Designing a minibinder against the ribosomal silencing factor RsfS

The starting design is a helical minibinder of 70 residues that lies against RsfS from Oscillospiraceae, mainly through its second and third helices.

Target sequence: MACENKTVNIIFQVLDSKKAKDIEVLDVRGLTTLADYFIIATGGSDRQVQALCDHVEEELEKQDVFPVNKEGYRSGEWVLLGYDDAIVHIFQQEPRDFYDLARIWKDAVSVDMSDIAVQ

Starting binder sequence: MSLEEELEKIEEKVKDFPSAQKFFKKILKKVEKYKEKNPEEFEDEDYYLESFRPAIKGLKITLELAANMQ

The two are predicted to dock like this:
């Protein structure tokens, strides 16, 4: 079953179609007020991280959805792209392994996106 | 405000929360490693600060999660 949040489904589909690795969708409602969902993905290089961010922005702009934050873009090591109800974290592999956010946020509910995955 | 100044302010907030303190120490380790690789003065302070802002926001999220679980 896809996520009930339309914006999250679009973000996942863009990241998946553009070959981001290890995409995780975490339901954080009830754990924080900063967002309803966190989305974590890996790009293979600083340029792919930047490109994944660009693709997400481009697709959501077609839906008149715009980010409220974009941070870390220039380095392409860890980009945080924040929307009203979802925060997207696009990492290179090394910083993802080092920070290990999914472990730190282990009480968040992982959302099964397999019904819309193409990878 | 410099990255070091921001980290100093956050240090007091994380002292009582082990998961937030662990994350904070990870950030310090990355900053120290960055300084070792770039021993010259930082040429682009905005780039340096911008590169670490996702980690600062991740720490603030971790602090909120820890506080809500107490």
């Amino acid at each position: 079953m896809a996520c009930e949040n339309k914006t999250v489904n679009i973000i996942f589909q863009v990241l998946d179609s553009k070959k981001a690795k290890d995409i995780e969708v975490l339901d954080v409602r009830g754990l924080t007020t900063l967002a309803d969902y966190f989305i974590i993905a890996t790009g293979g290089s600083d340029r792919q991280v930047q490109a994944l961010c660009d693709h997400v922005e481009e697709e959501l702009e077609k839906q008149d959805v715009f980010p409220v934050n974009k941070e870390g873009y220039r380095s392409g090591e860890w980009v945080l792209l924040g929307y009203d109800d979802a925060i997207v974290h696009i990492f290179q592999q090394e910083p993802r392994d080092f920070y290990d956010l999914a472990r730190i946020w282990k009480d968040a509910v992982s959302v099964d996106m397999s019904d819309i995955a193409v990878q | 405000m410099s990255l070091e100044e921001e980290l100093e302010k956050i240090e007091e907030k994380v002292k009582d929360f082990p998961s937030a303190q662990k994350f904070f120490k990870k950030i310090l380790k990355k900053v120290e490693k960055y300084k070792e690789k770039n021993p010259e003065e930082f040429e682009d302070e905005d780039y340096y600060l911008e590169s670490f802002r996702p980690a600062i926001k991740g720490l603030k999220i971790t602090l909120e999660l820890a506080a809500n679980m107490q």

On helix 2, binder F23 and K26 meet the target surface around F98, Y99 and I104. Helix 3 runs from target R74 and S75, across the strand residues W78 and L80, to the loops bearing T32 and W105. All structures and binding changes described here are computed predictions, not measurements. Each candidate is made from, and compared with, the best design so far, called the reference.

Q: Evaluate Y47->F with L65->M: better binder, worse binder, or equivalent?

A: A far better binder, by prediction. On helix 3, F47 sheds a hydroxyl but keeps the tyrosine's contacts with target R74 and S75. M65 retains target L31, T32 and W105 and also reaches V28 and F38. Flexible methionine may fill this greasy patch more fully, though the two changes cannot be credited separately. Both carry forward.

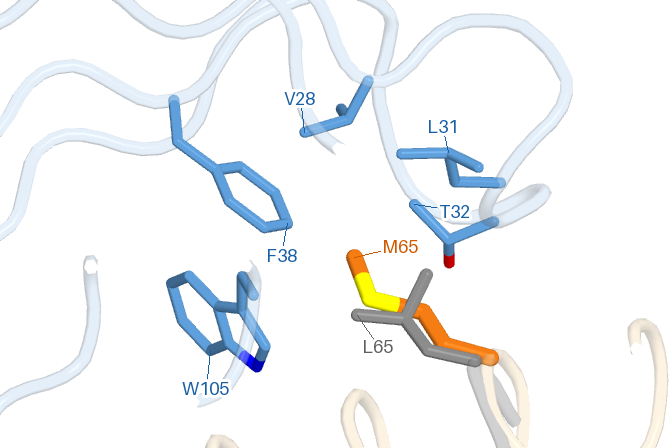
L65->M beside target V28, L31, T32, F38 and W105, with the old side chain gray, the new one orange and the target's residues blue. Dashes in these pictures mark polar contacts in a single prediction; some don't hold up in repeat predictions, and the text doesn't count them.

Q: Suppose D44->P were introduced. What would happen to binding?

A: It would probably weaken greatly. D44, in a binder loop, forms a salt bridge with target R74, and the proline version has no reliably placed complex. Proline removes the charge and restricts the backbone, and either could be responsible.

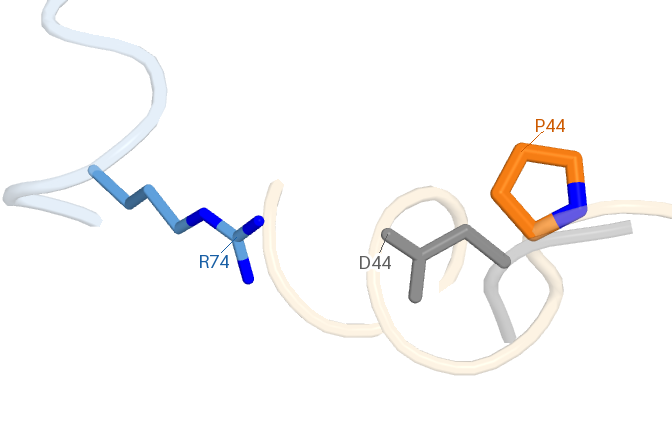
D44->P near target R74.

Q: Compare the K57->I variant with the reference: which binds more tightly?

A: The variant is predicted to. In the reference, this helix 3 lysine leans on target L80. Isoleucine keeps that contact and adds target E71. A compact hydrocarbon plausibly suits the leucine on this strand better than a long, charged chain does. I57 joins the reference.

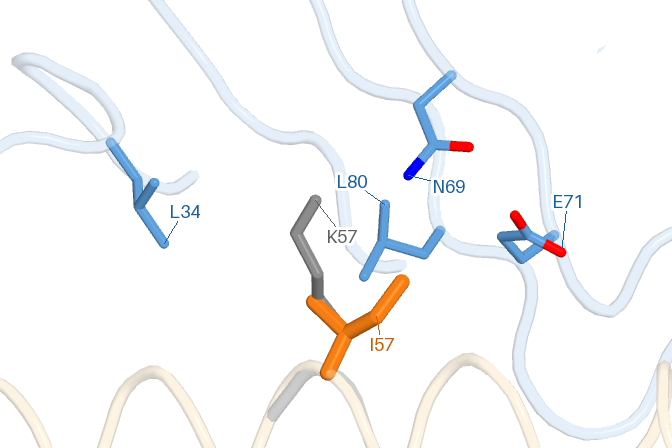
K57->I with target L34, N69, E71 and L80.

Q: In which direction does M65->I push binding?

A: Nowhere much; predicted binding stays put. Isoleucine holds on to target L31 and W105 but lets go of V28, T32 and F38. Methionine's extra reach therefore seems dispensable, provided a sizeable hydrophobic side chain remains. The reference keeps M65.

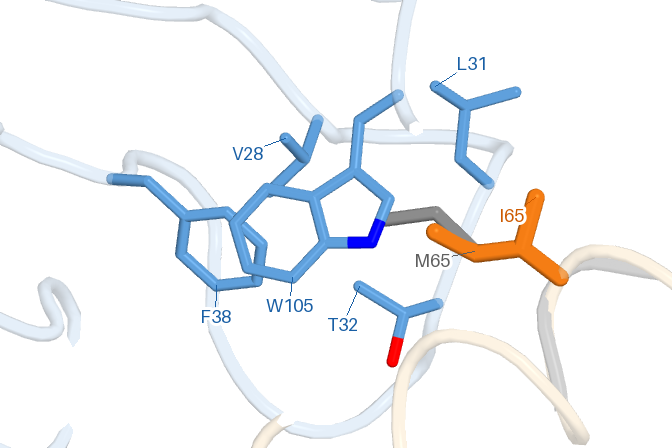
M65->I among target V28, L31, T32, F38 and W105.

Q: Would you expect K26->D with E64->I to help the binder engage the target?

A: No, the pair should hinder engagement severely. Binder K26 lies against target F98 and Y99 and hydrogen-bonds to their backbone, while binder E64 hydrogen-bonds to target T32 and T33. After the changes, the binder's position is uncertain. Aspartate cannot donate hydrogen bonds as lysine does, and isoleucine's side chain makes none, so either could do the damage.

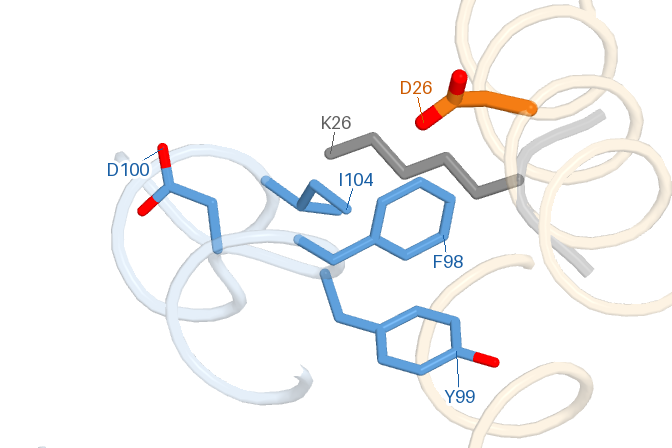
K26->D laid onto the reference pose, with target F98, Y99, D100 and I104.

Q: Up, down, or flat: binding after T62->M?

A: Down, in the prediction. Both helix 3 side chains touch target I104, but only threonine hydrogen-bonds to target W105. Other contacts shift too: binder F23 gains target W78 and binder E64 gains packing on target T33, while binder K26, I61 and M65 lose links to target Y99, W105 and V28, respectively. The longer side chain seems to unsettle the fit as well as costing a bond.

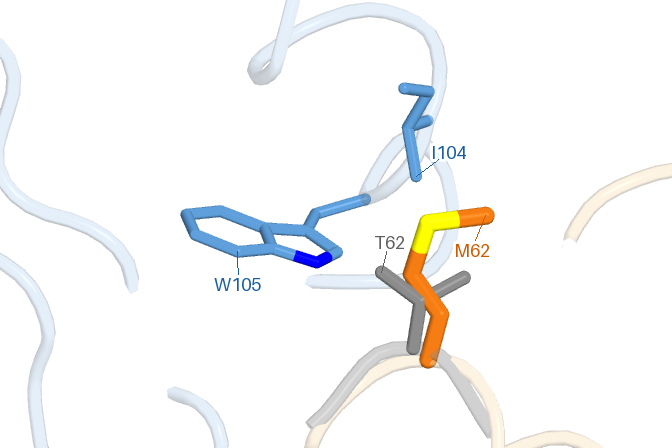
T62->M beside target I104 and W105.

Q: Evaluate K26->T with M69->R: better, worse, or equivalent?

A: A worse binder, as modelled. T26 still touches target F98 and Y99 but lacks lysine's hydrogen bonds to their backbone. Near the end of helix 3, R69 turns a glancing contact with target D107 into a salt bridge. The lost bonds may outweigh that gain, although the changes are not separated.

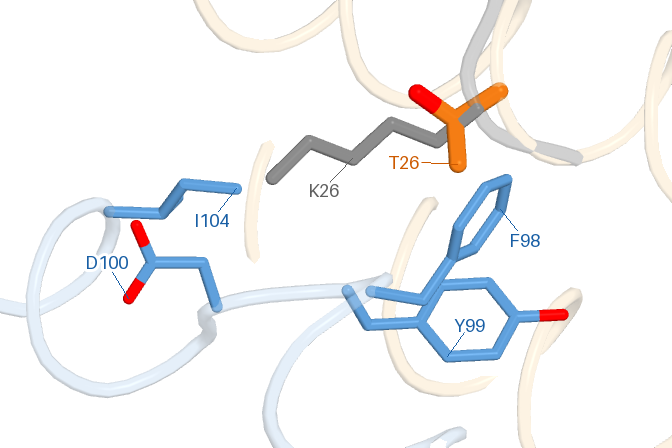
K26->T with target F98, Y99, D100 and I104.

Q: Suppose I27->E, K29->R, E50->K and I61->T were introduced together. What would happen to binding?

A: It would likely fall sharply, and no dependable arrangement emerges. In the reference, binder I27 and K29 only graze target Y99 and F98. Binder E50 hydrogen-bonds to the backbone of target G72 and Y73, and binder I61 rests on target L34, F38 and W105. Putting a positive charge at 50, beside target R74, is one suspect among several.

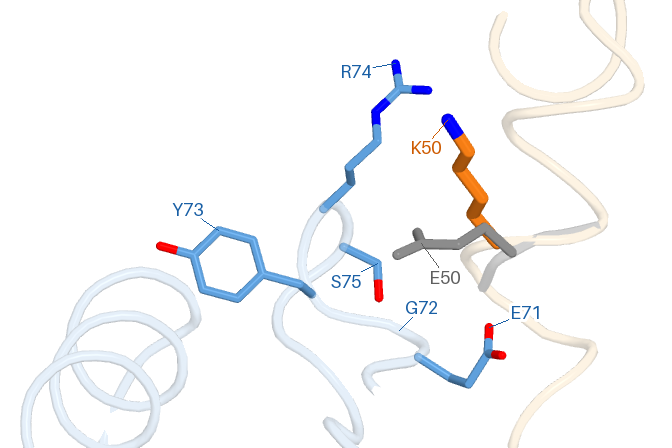
E50->K laid onto the reference pose, with target E71, G72, Y73, R74 and S75.

Q: Which binds more tightly, the F47->Q variant or the reference?

A: The reference, by a wide predicted margin. The ring of binder F47 lies against target R74 and S75, whereas the glutamine version finds no convincing placement. An aromatic face can pack along an arginine, and a flexible amide is probably a poor substitute.

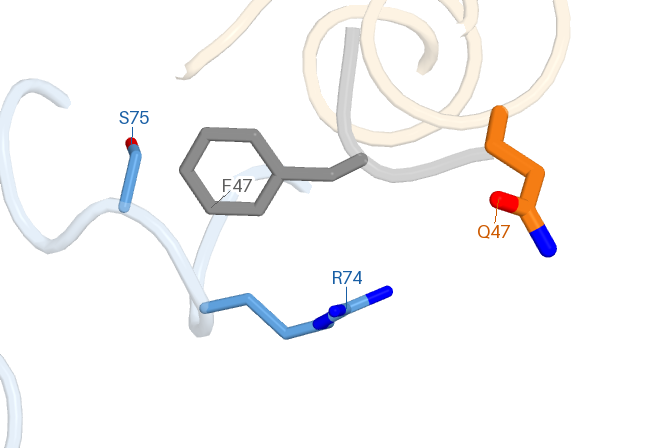
F47->Q laid onto the reference pose, with target R74 and S75.

Q: In which direction do D44->Y, F47->G, E50->W and P54->M together push binding?

A: Steeply downward, in the model, leaving the complex ill defined. These changes remove the binder's salt bridge and ring contact with target R74, put a bulky group beside target G72, and replace the proline nestled against target E71, G72, W78 and L80. Losing the ring fits the F47->Q result, but blame cannot be apportioned.

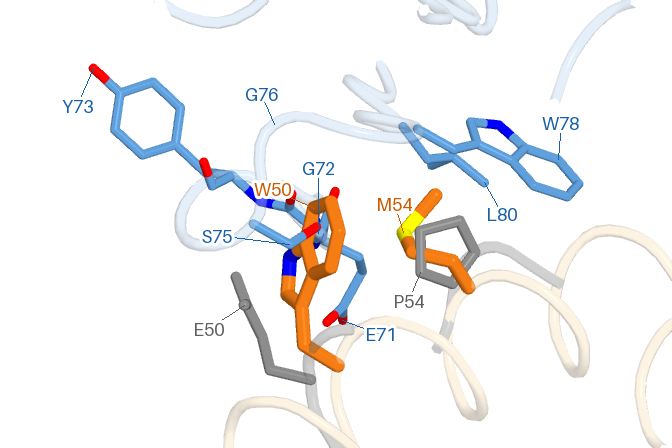
E50->W and P54->M laid onto the reference pose, with target E71, G72, Y73, S75, W78 and L80.

Q: Would you expect F23->Y to help engagement?

A: No, it should hinder it greatly. On helix 2, tyrosine touches the same target residues as phenylalanine, Y99, L101 and I104, so the contacts do not explain the drop. One possibility is that the hydroxyl is costly to bury in this hydrophobic pocket.

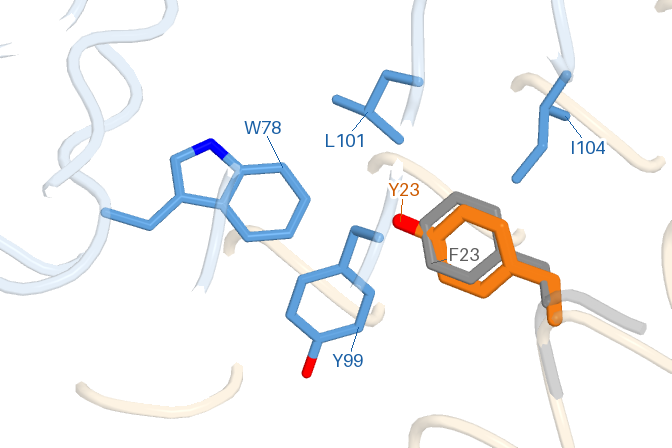
F23->Y among target W78, Y99, L101 and I104.

Q: Up, down, or flat: binding after M65->T?

A: Down, as computed. Threonine touches target L31 and hydrogen-bonds to its backbone, but gives up V28, T32, F38 and W105. Binder I61 picks up target T32, while binder T62 loses its bond to target W105. Since isoleucine is tolerated here, threonine is probably too small or too polar.

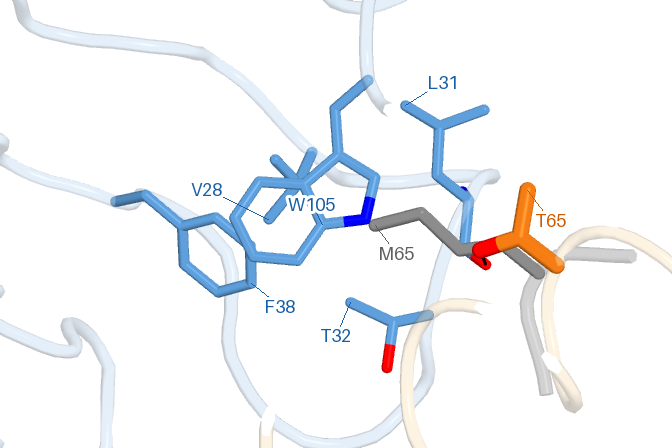
M65->T among target V28, L31, T32, F38 and W105.

Q: Evaluate K30->E: better, worse, or equivalent?

A: Equivalent, as far as the prediction can tell. Reversing this helix 2 charge removes a salt bridge with target E94 but preserves contact with target F98. The bridge apparently contributes little, perhaps because water competes for it. The change is not carried forward.

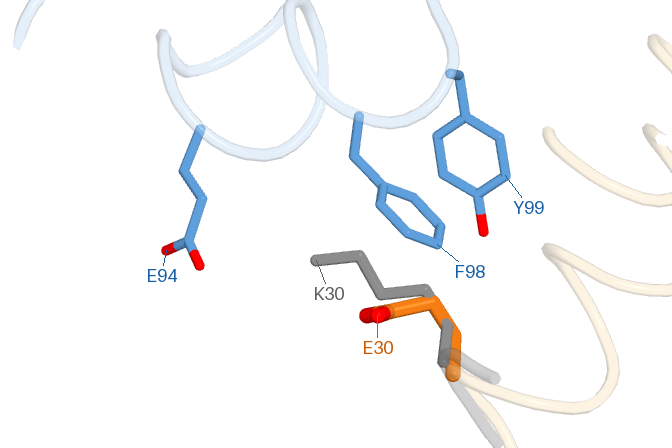
K30->E with target E94, F98 and Y99.

Q: Suppose E64->L were introduced. What would happen to binding?

A: It would probably weaken drastically, and the binder no longer has a well-supported position. Its glutamate hydrogen-bonds to target T32 and T33, including the T33 backbone, which leucine cannot do. This loop seems to need a polar partner, and the same loss may account for the earlier result with E64->I.

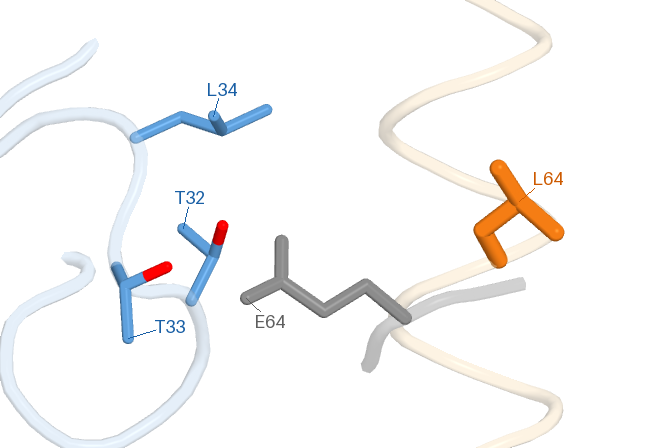
E64->L laid onto the reference pose, with target T32, T33 and L34.

Q: Compare the R53->H variant with the reference: which binds more tightly?

A: The reference is expected to, by far. Binder R53, on helix 3, lies against target E71, and with histidine the docking is uncertain. Arginine's length and positive charge may suit that acidic neighbour, but this modest contact hardly explains so large an effect.

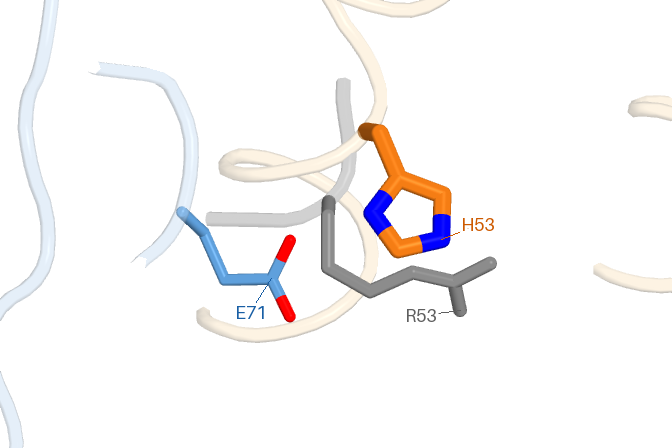
R53->H beside target E71.

Q: In which direction do K30->M, E50->D, S51->M and I61->T together push binding?

A: Upward, by prediction. Binder M30 gives up the salt bridge to target E94 and spreads across target F98 and Y99. Binder K33 now pairs with E94, and binder Y34 hydrogen-bonds to target E77. D50 keeps its bonding to target G72 and swaps the Y73 backbone for that of R74, despite lying near the like charge of E71. M51 settles against target S75, which serine only brushed, and T61 keeps isoleucine's partners.

Added packing may help, but no single change can claim the gain. I61->T, also part of an earlier losing candidate, is evidently tolerable in this company. All four carry forward.

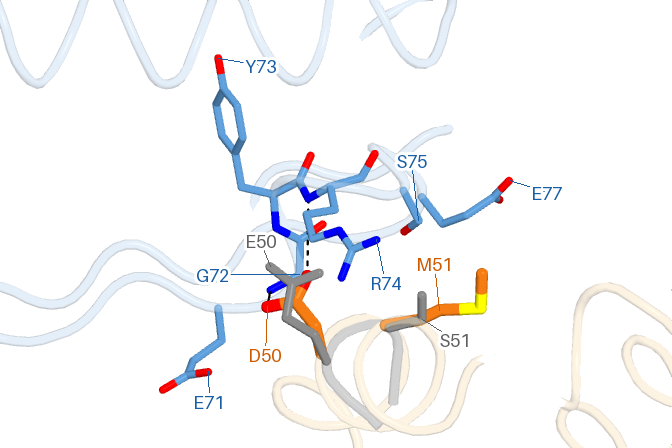
E50->D and S51->M with target E71, G72, Y73, R74, S75 and E77.

Q: Would you expect F23->L with A55->V to help engagement?

A: No, it should suffer badly, and no trustworthy pose remains. Binder F23 sits against target Y99, L101 and I104, and binder A55 against target W78 and Y99. Leucine may underfill the first site, valine may crowd the second, or both.

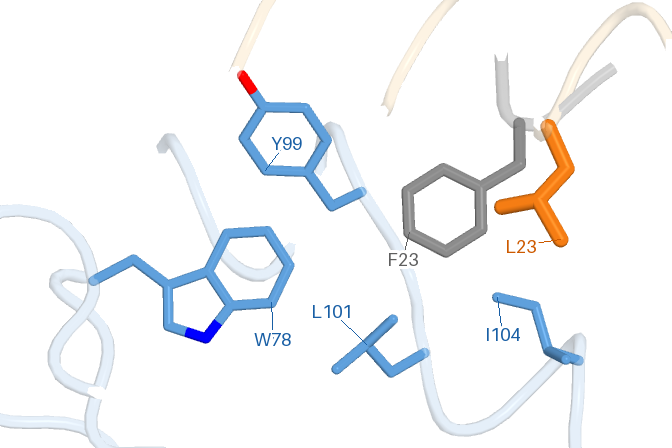
F23->L among target W78, Y99, L101 and I104.

Q: Up, down, or flat: binding after M30->A, Y34->H, P54->A and N68->E?

A: Far down, in the prediction, with the binder's placement in doubt. The alanines shrink side chains that cover target F98 and Y99 (binder M30) and target W78 and L80 (binder P54). The other changes replace hydrogen-bond partners of target E77 (binder Y34) and the L31 backbone (binder N68). Any of these could matter.

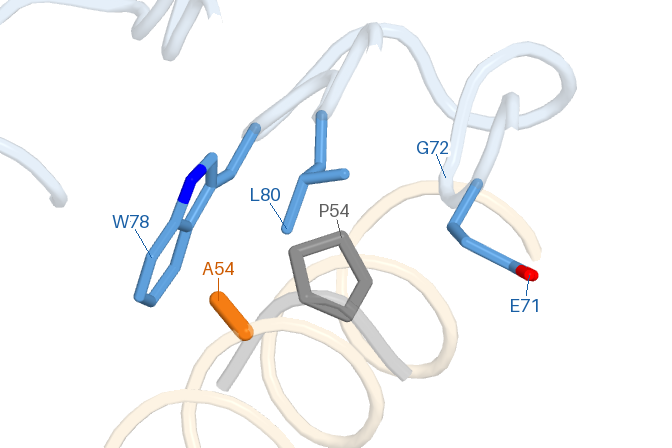
P54->A laid onto the reference pose, with target E71, G72, W78 and L80.

Q: Evaluate F52->A: better, worse, or equivalent?

A: A far worse binder, as modelled. Binder F52, on helix 3, only skims target Y99, and alanine makes no lasting target contact. Binder Y34 also loses its bond to target E77. So little direct contact suggests that the ring's real job is bracing the binder's own helices.

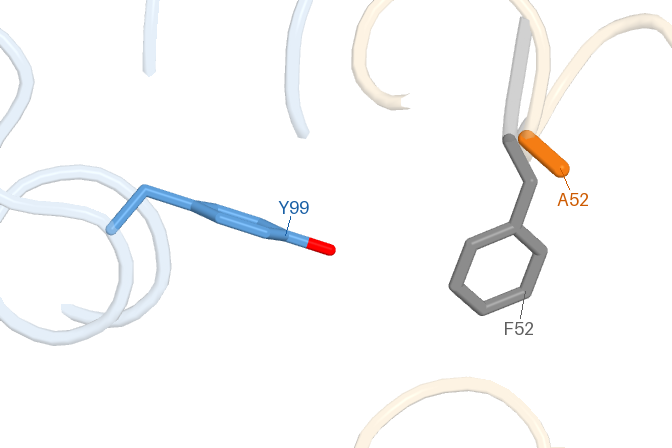
F52->A near target Y99.

The best design overall combines Y47->F, L65->M, K57->I, K30->M, E50->D, S51->M and I61->T. It has a confidently modelled interface and is predicted to bind far better than the start.

Final binder sequence: MSLEEELEKIEEKVKDFPSAQKFFKKILKMVEKYKEKNPEEFEDEDFYLDMFRPAIIGLKTTLEMAANMQ

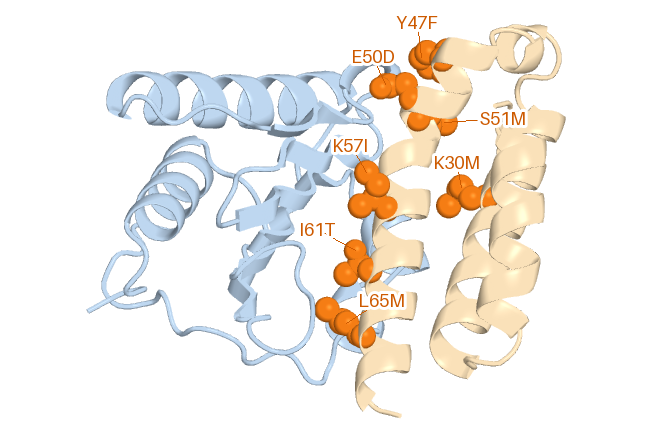
The whole final complex, with the target pale blue, the binder pale orange and the side chains that differ from the start as orange spheres.

Against this target, the predictions favor hydrophobic packing held in place by specific hydrogen bonds. The packing comes from phenylalanine at binder 23 against target Y99, L101 and I104, an aromatic ring at 47 against target R74, isoleucine at 57 against target L80, and methionine or isoleucine at 65 against target L31 and W105. The bonds run from binder E64 to target T32 and T33, from binder T62 to target W105, and probably from binder K26 to the backbone of target F98 and Y99.

They also favor keeping binder R53 and F52, despite their sparse target contacts. Methionines at 30 and 51, an acid at 50, and compact P54 and A55 belong to the best design, though their separate contributions are unresolved. The charge at 30 seems to matter little. The changes to avoid are proline at 44, tyrosine at 23, glutamine at 47, methionine at 62, a hydrocarbon at 64 and a small polar side chain at 65.